# Stepwise changes to a nanobody designed against a DUF7662 protein

The target is a DUF7662 domain-containing protein from Phenylobacterium sp.

Target sequence: MGKYDPLRAYLRRKRGEPVELSFDDLERILHALLPKGAQHHDWWSNDVADDAKTVQHHAWLDAGYEATLLPGERVSFRRRSPPA

Starting nanobody, numbered sequentially: EVQLVESGGGLVQPGGSLRLSCAASDYGSIFHAMGWYRQAPGKGREFVAAIFSSGSTYYADSVKGRFTISRDNSKNTVYLQMNSLRAEDTAVYYCAAILLSDLDVDYWGQGTQVTVSS

Predicted complex (target, then binder):
Amino acid sequence: MGKYDPLRAYLRRKRGEPVELSFDDLERILHALLPKGAQHHDWWSNDVADDAKTVQHHAWLDAGYEATLLPGERVSFRRRSPPA
Amino acid sequence: EVQLVESGGGLVQPGGSLRLSCAASDYGSIFHAMGWYRQAPGKGREFVAAIFSSGSTYYADSVKGRFTISRDNSKNTVYLQMNSLRAEDTAVYYCAAILLSDLDVDYWGQGTQVTVSS
Repeated sequence: MGKYDPLRAYLRRKRGEPVELSFDDLERILHALLPKGAQHHDWWSNDVADDAKTVQHHAWLDAGYEATLLPGERVSFRRRSPPA
Repeated sequence: EVQLVESGGGLVQPGGSLRLSCAASDYGSIFHAMGWYRQAPGKGREFVAAIFSSGSTYYADSVKGRFTISRDNSKNTVYLQMNSLRAEDTAVYYCAAILLSDLDVDYWGQGTQVTVSS
């Protein structure tokens, strides 16, 4: 059971609907603190090669979402659209 | 014990407008999100629009540019202004809310019928 599995499960329950969560919301979902790296946009990157995926990228990408770090320690999750 | 009460549904001609309202009865609760979903006969419930506690708004592609979600200053009432209505907008519209205290629990209204017909 990975640290970020609760976020993946949460996002799967949202079934592609838009989701916005603060870092506090995320830590409550995870039952754990986010690392300091989560303050940086690259930690939330969606353009990650499959062989370079880390455990946190699996949480939202495998649930069918893209993540965007917003000002004020918030994250927007939107349905990942396949390329045309 | 949160109760959501929708109003403003009805029958309207194509191209017309309606404004839906959803009032929450829960005194003192802080909403993480409030929003609107719809369900046409024989179809699944689909997301329409949401407003989050940050003030950010999100819309389904099918309604973007035509519908506007907003919230009053108390943050306990949410509105959906529906313009340029089409027959495919015909559905029961449901208000939904998520409290900040429990992100896993969705509260739903009973729904209000919107019918777009000539």

All structures and effects described here are computed, and none rests on a binding measurement.

## 1. Ser56→Asp and Leu100→Glu

In the starting nanobody, Ser56 of CDR2 hydrogen-bonds to target Glu20, and Leu100 of CDR3 makes a backbone hydrogen bond to target Arg28. Introducing these changes greatly decreases predicted affinity. No reliable pose emerges, although repulsion between Asp56 and Glu20 is a plausible cause. The starting design remains the parent, the best design so far, on which each step builds.

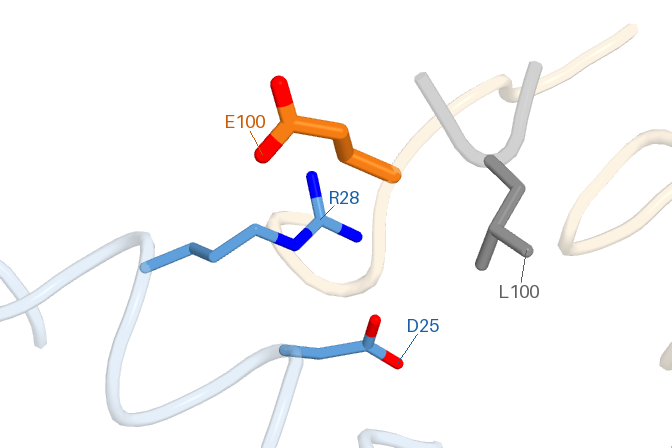
Leu100→Glu overlaid on the parent's pose near target Asp25 and Arg28, with the old side chain gray, the new one orange and target residues blue. Here and below, any dashes link polar atoms that lie close in one sampled model; the description keeps to bonds found in a majority of the models.

## 2. Tyr58→Trp and Leu100→Phe

Tyr58 in CDR2 rests against target Pro18 and Arg78 and hydrogen-bonds to Glu20 and Ser76, while Leu100 bonds to Arg28. Here the predicted effect is much lower affinity. The variant cannot be placed confidently. Tryptophan lacks tyrosine's hydroxyl, and both new side chains are bulkier, so either could be responsible.

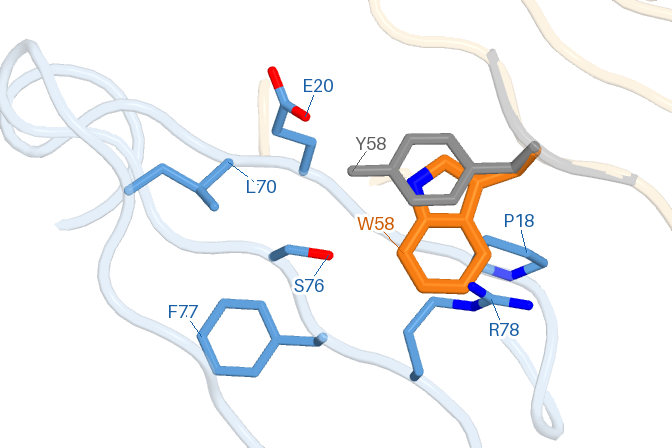
Tyr58→Trp overlaid on the parent's pose near target Pro18, Glu20, Ser76 and Arg78.

## 3. Phe52→Leu and Asp104→Glu

Phe52 in CDR2 lies against target Val19 and Glu20, and Asp104 in CDR3 forms a salt bridge with target Arg13. Applied to the parent, the pair strongly disfavors predicted binding. The binding mode becomes uncertain. Leucine may cover the target strand less well than a flat ring, or the longer glutamate may misplace its charge.

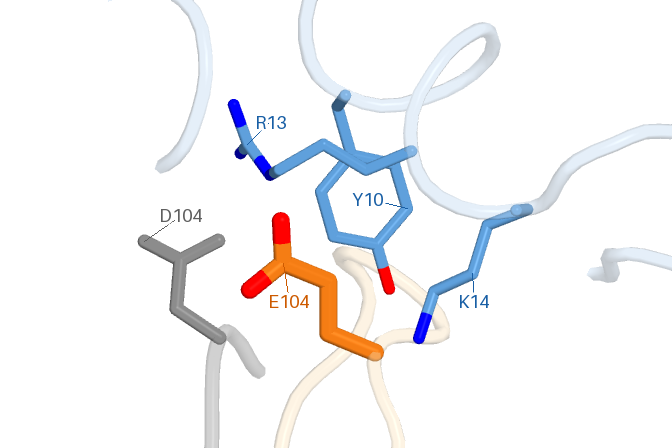
Asp104→Glu overlaid on the parent's pose near target Tyr10, Arg13 and Lys14.

## 4. Ser53→Asn and Val105→Lys

Neither Ser53 in CDR2 nor Val105 in CDR3 touches the target consistently. The variant's affinity is estimated to be higher than the parent's. Asn53 hydrogen-bonds to target Arg74, probably because its amide reaches farther than serine's hydroxyl. Lys105 makes no lasting contact, though an indirect contribution is possible. Both changes are carried forward.

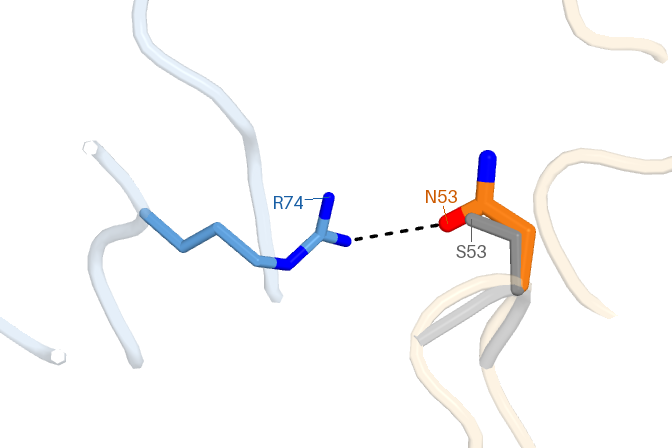
Ser53→Asn beside target Arg74.

## 5. Asn53→Trp and Lys105→Ala

Asn53 holds the bond to target Arg74, whereas Lys105 has no regular partner. Predicted affinity following these changes decreases sharply. Neither new residue engages the target, and the Arg74 bond disappears. Target Tyr10 also loses its backbone hydrogen bond with binder Leu103 and its contact with Asp104, suggesting that the disturbance extends into CDR3.

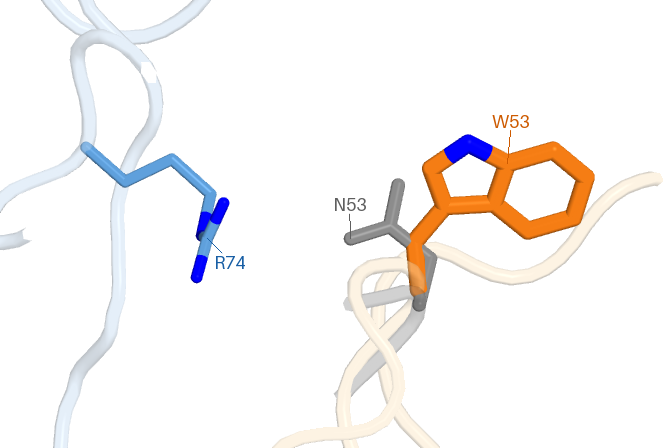
Asn53→Trp beside target Arg74.

## 6. His32→Phe and Leu103→Phe

His32 in CDR1 hydrogen-bonds to the backbone of target Glu20. Leu103 in CDR3 nestles among target Tyr10, Asp25 and Ile29, with a backbone hydrogen bond to Tyr10. Introducing both phenylalanines greatly decreases predicted affinity and leaves no dependable pose. Phenylalanine cannot reproduce histidine's hydrogen bond and may be too broad for the leucine's site.

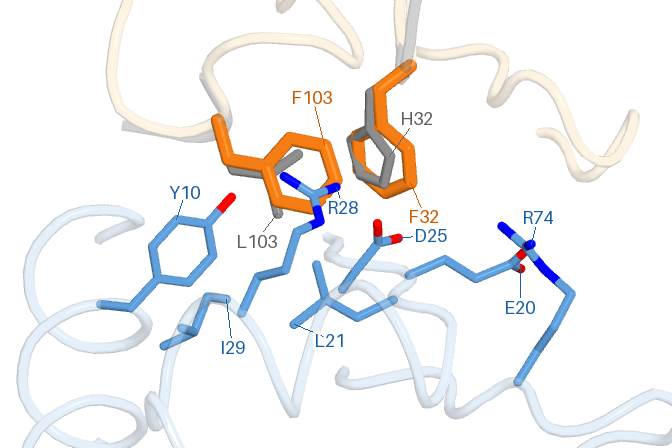
Leu103→Phe and His32→Phe overlaid on the parent's pose near target Tyr10, Glu20, Asp25 and Ile29.

## 7. Tyr58→Leu and Leu100→Ile

Tyr58 contacts target Pro18, Glu20 and Arg78 and bonds to Glu20 and Ser76; Leu100 bonds to Arg28. The computed result is much lower affinity, with the pose unresolved. Leucine offers neither a ring nor a hydroxyl at position 58, and β-branched isoleucine might strain the CDR3 backbone.

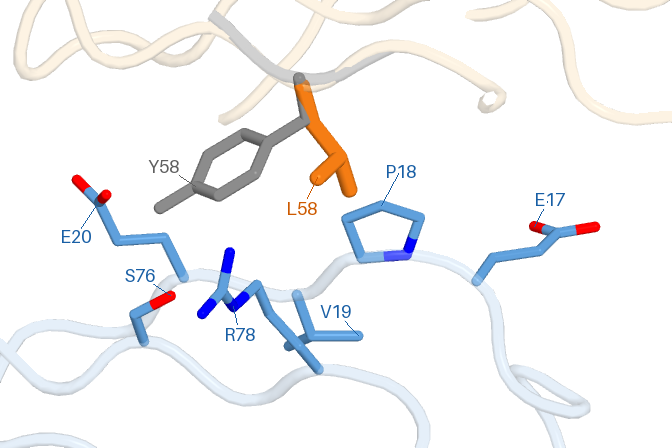
Tyr58→Leu overlaid on the parent's pose near target Pro18, Glu20, Ser76 and Arg78.

## 8. Ser54→Leu and Tyr58→Leu

Ser54 in CDR2 touches target Arg74 and, like Tyr58, hydrogen-bonds to Glu20. Applied to the parent, the two leucines are predicted to disfavor binding heavily. No trustworthy complex results. Removing both hydroxyls probably leaves the Glu20 carboxylate short of polar partners.

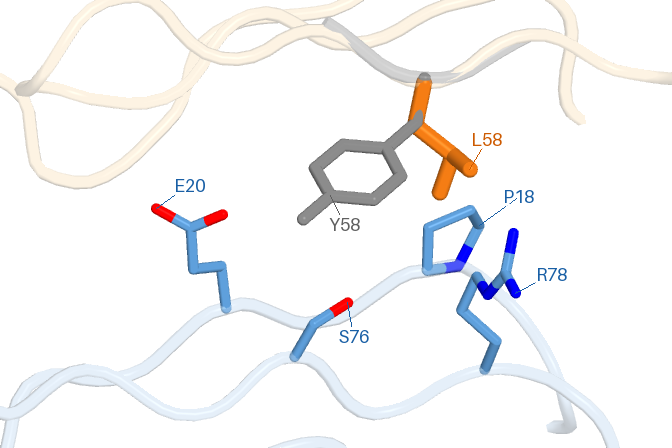
Tyr58→Leu superposed on the parent's pose beside target Pro18, Glu20, Ser76 and Arg78.

## 9. Ser54→Thr and Ser56→Arg

Both binder serines hydrogen-bond to target Glu20, and Ser54 also touches Arg74. The variant's affinity is estimated to be far below the parent's, and its placement is uncertain. Threonine keeps a hydroxyl but adds a methyl group that could crowd the loop, though this step cannot separate its effect from arginine's.

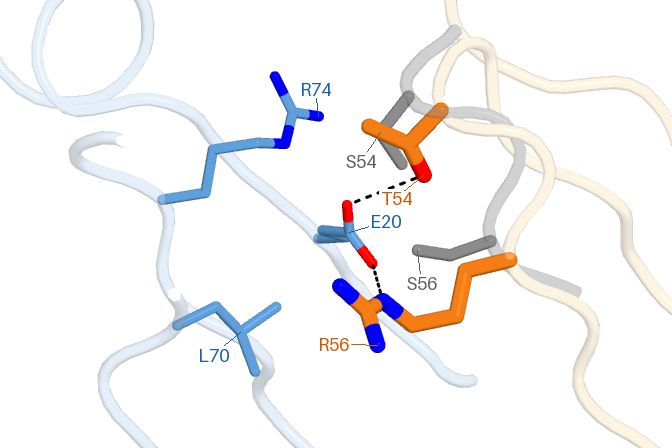
Ser54→Thr and Ser56→Arg near target Glu20, Leu70 and Arg74.

## 10. Ala33→Ser and Ser56→Arg

Ala33 in CDR1 has no steady partner, while Ser56 bonds to target Glu20. Predicted affinity following these changes increases. Arg56 forms a salt bridge with Glu20 and lies along Glu20 and Leu70, apparently offsetting its proximity to positively charged Arg74. Ser33 makes no steady contact, but neighboring His32 gains a hydrogen bond to target Asp25. Arginine's acceptance here points to Thr54 as the likelier problem in step 9. Both changes join the parent.

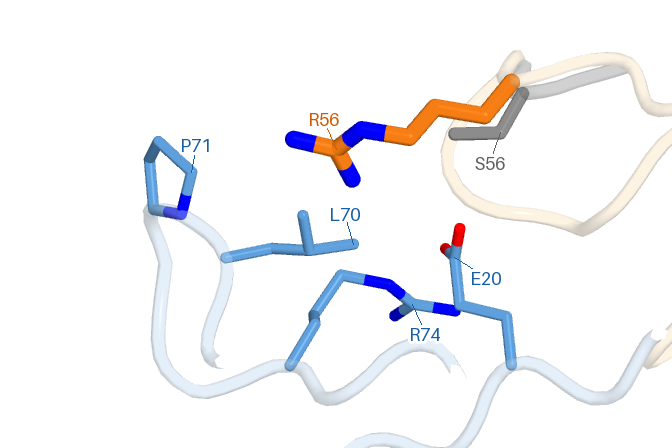
Ser56→Arg near target Glu20, Leu70 and Arg74.

## 11. Leu103→Tyr and Asp106→Thr

Leu103 sits among target Tyr10, Asp25 and Ile29, and Asp106 in CDR3 forms a salt bridge with target Lys14. Introducing this pair greatly decreases predicted affinity. The model settles on no convincing pose. Neutral threonine cannot maintain the salt bridge, and tyrosine may fit poorly in leucine's place.

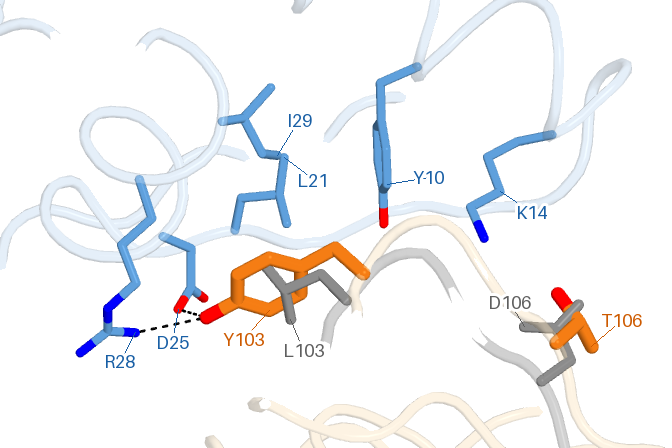
Leu103→Tyr and Asp106→Thr near target Tyr10, Lys14, Asp25 and Ile29.

## 12. Asp102→Glu and Leu103→Tyr

Asp102 in CDR3 has no persistent contact, while Leu103 rests against the target's helices. Together the changes are predicted to lower affinity steeply, again without a reliable pose. Since the accompanying change is conservative, suspicion falls on Tyr103, although Glu102 could alter the loop's shape.

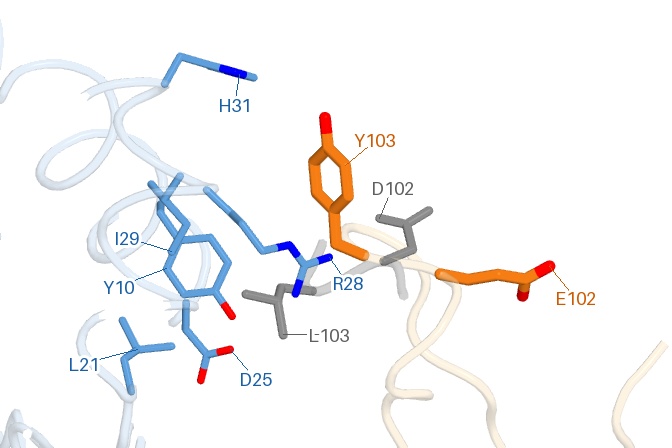
Leu103→Tyr and Asp102→Glu overlaid on the parent's pose near target Tyr10, Asp25, Arg28 and Ile29.

## 13. Ser54→Glu and Leu103→Met

Ser54 bonds to target Glu20 and touches Arg74; Leu103 contacts Tyr10, Asp25 and Ile29. Applied to the parent, the changes strongly disfavor predicted binding.

The binder shifts. Glu54 forms a salt bridge with Arg74 but approaches negatively charged Asp25. Met103 contacts Asp25, Arg28 and Ile29, and its backbone bonds to Arg13 instead of Tyr10. Binder His32 trades its hydrogen bonds to Glu20 and Asp25 for one to Tyr10, and framework Phe47 leaves target Pro18. The new contacts apparently cannot compensate for the disrupted arrangement.

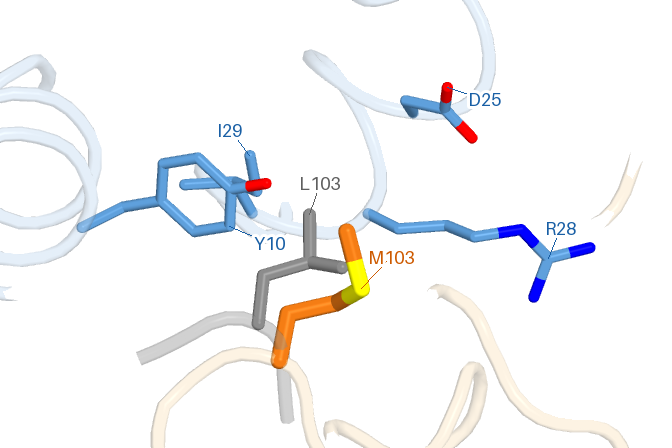
Leu103→Met near target Tyr10, Asp25, Arg28 and Ile29, with the parent overlaid on the new pose.

## 14. Arg56→Asn and Asp104→Tyr

Arg56 pairs with target Glu20 and touches Leu70, close to Arg74. Asp104 lies against target Arg13 and forms a salt bridge with it. The variant's affinity is estimated to be higher than the parent's.

Asn56 contacts and hydrogen-bonds to Glu20 without placing a positive charge near Arg74. Tyr104 lies against Tyr10 and Arg13, both good partners for an aromatic ring. Reduced repulsion and broader packing may together outweigh the lost salt bridges. Both changes are kept.

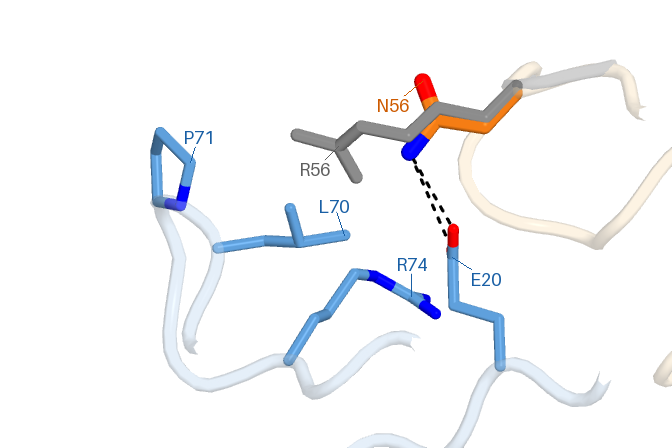
Arg56→Asn near target Glu20, Leu70 and Arg74.

## 15. Asn56→Gly and Tyr58→Leu

Both binder residues bond to target Glu20, and Tyr58 also reaches Pro18, Ser76 and Arg78. Predicted affinity following the changes decreases greatly. Gly56 only grazes Glu20, Leu58 retains just Pro18, and binder His32 loses its bond to Asp25. The dismantled polar network is the likely cause.

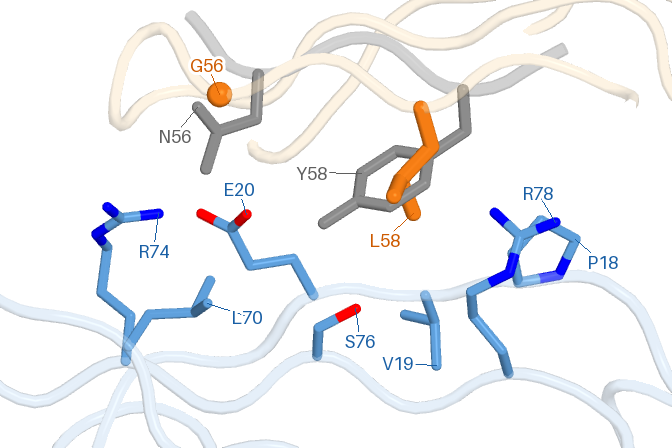
Tyr58→Leu and Asn56→Gly near target Pro18, Glu20, Ser76 and Arg78.

## 16. Leu100→Phe and Leu103→Tyr

Leu100 bonds through its backbone to target Arg28, and Leu103 contacts Tyr10, Asp25, Arg28 and Ile29. Introducing the two rings greatly decreases predicted affinity. Phe100 loses the backbone bond and merely brushes Asp25 and Arg28. Tyr103 keeps the Tyr10 bond and adds hydrogen bonds to Asp25 and Arg28, but leaves Ile29. These polar gains may be poor substitutes for leucine's hydrophobic fit and the lost bond.

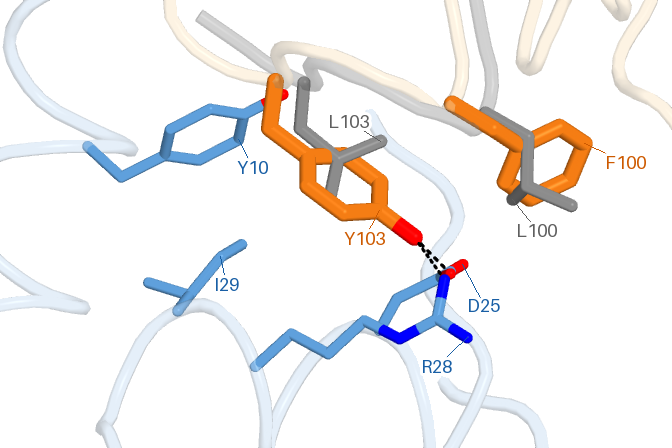
Leu103→Tyr and Leu100→Phe near target Tyr10, Asp25, Arg28 and Ile29.

## 17. Tyr58→Phe and Leu103→Tyr

Tyr58 bonds to target Glu20 and Ser76, while Leu103 sits between Tyr10 and Ile29. The predicted effect is much lower affinity, with no well-defined pose. Phenylalanine removes only the hydroxyl at position 58, but its importance remains unsettled because Tyr103 also appears in other weakened variants.

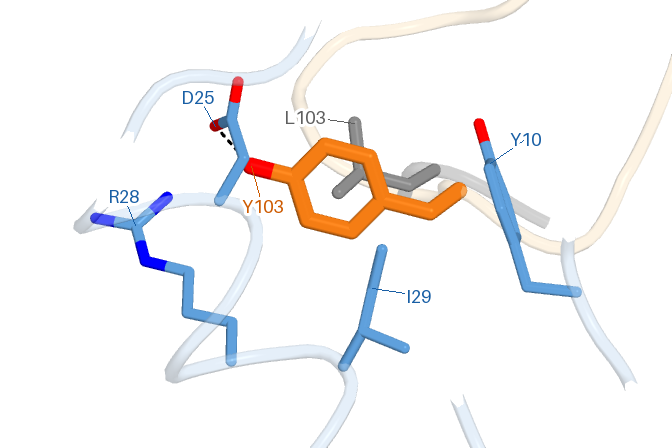
Leu103→Tyr near target Tyr10, Asp25, Arg28 and Ile29.

## 18. Ser33→Tyr and Tyr104→Asp

Ser33 has no steady contact, and Tyr104 lies against target Tyr10 and Arg13. Applied to the parent, the pair strongly disfavors predicted binding. Asp104 restores the Arg13 salt bridge and touches Tyr10, Tyr33 finds no partner, and framework Lys64 moves away from like-charged target Arg78. These contacts do not explain so large a loss; the missing ring at 104 or added bulk at 33 may contribute.

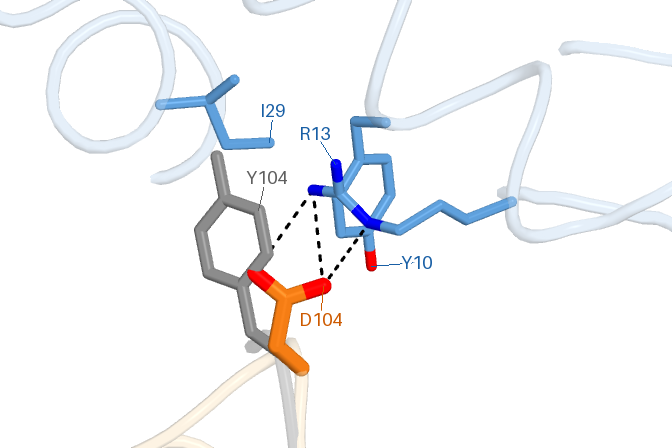
Tyr104→Asp near target Tyr10, Arg13 and Ile29.

## 19. Asn56→Val and Tyr58→Leu

Asn56 and Tyr58 both contact and hydrogen-bond to target Glu20, with Tyr58 also bonding to Ser76. The variant's affinity is estimated to be far below the parent's, and no credible pose is found. Neither aliphatic side chain can form hydrogen bonds, which probably undermines the hold on Glu20.

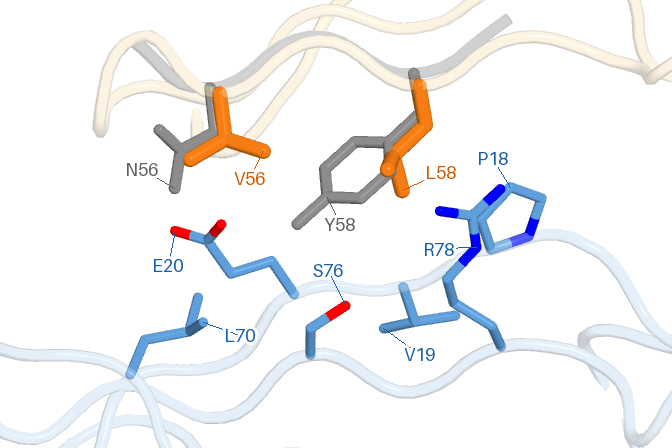
Tyr58→Leu and Asn56→Val near target Pro18, Glu20, Ser76 and Arg78.

## Final design and what the predictions favor

The best design comes from step 14 and differs from the start by Ala33→Ser, Ser53→Asn, Ser56→Asn, Asp104→Tyr and Val105→Lys. Its interface is modelled confidently, and its predicted affinity is far higher than the starting nanobody's.

Final sequence: EVQLVESGGGLVQPGGSLRLSCAASDYGSIFHSMGWYRQAPGKGREFVAAIFNSGNTYYADSVKGRFTISRDNSKNTVYLQMNSLRAEDTAVYYCAAILLSDLYKDYWGQGTQVTVSS

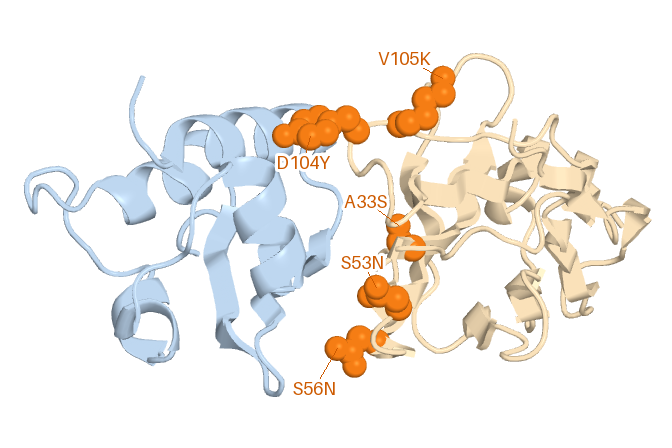
The final complex, with the target pale blue, the binder pale orange and side chains that differ from the start as orange spheres.

Every step pairs two changes, so individual preferences are inferred. Around target Glu20, the predictions favor hydrogen-bond donors: binder His32 for its backbone, with Ser54, Asn56 and Tyr58 completing the network. Arginine is also accommodated at 56. Asn53 bonds to target Arg74, and His32 also reaches Asp25. Binder Tyr37, Phe47, Phe52 and Tyr58 supply aromatic cover along target Glu17 to Glu20.

Against the target's helices, the predictions favor Leu103 between Tyr10 and Ile29, an aromatic Tyr104 against Tyr10 and Arg13, acidic Asp106 opposite Lys14, and Leu100 with its backbone bond to Arg28.

The predictions argue against replacing Ser54, Tyr58, Leu100 or Leu103, since every variant that does so fares much worse. They also discourage acidic or nonpolar side chains at 56 and large rings at 33 or 53. An added salt bridge or hydrogen bond is not favored when it comes at the expense of the existing fit.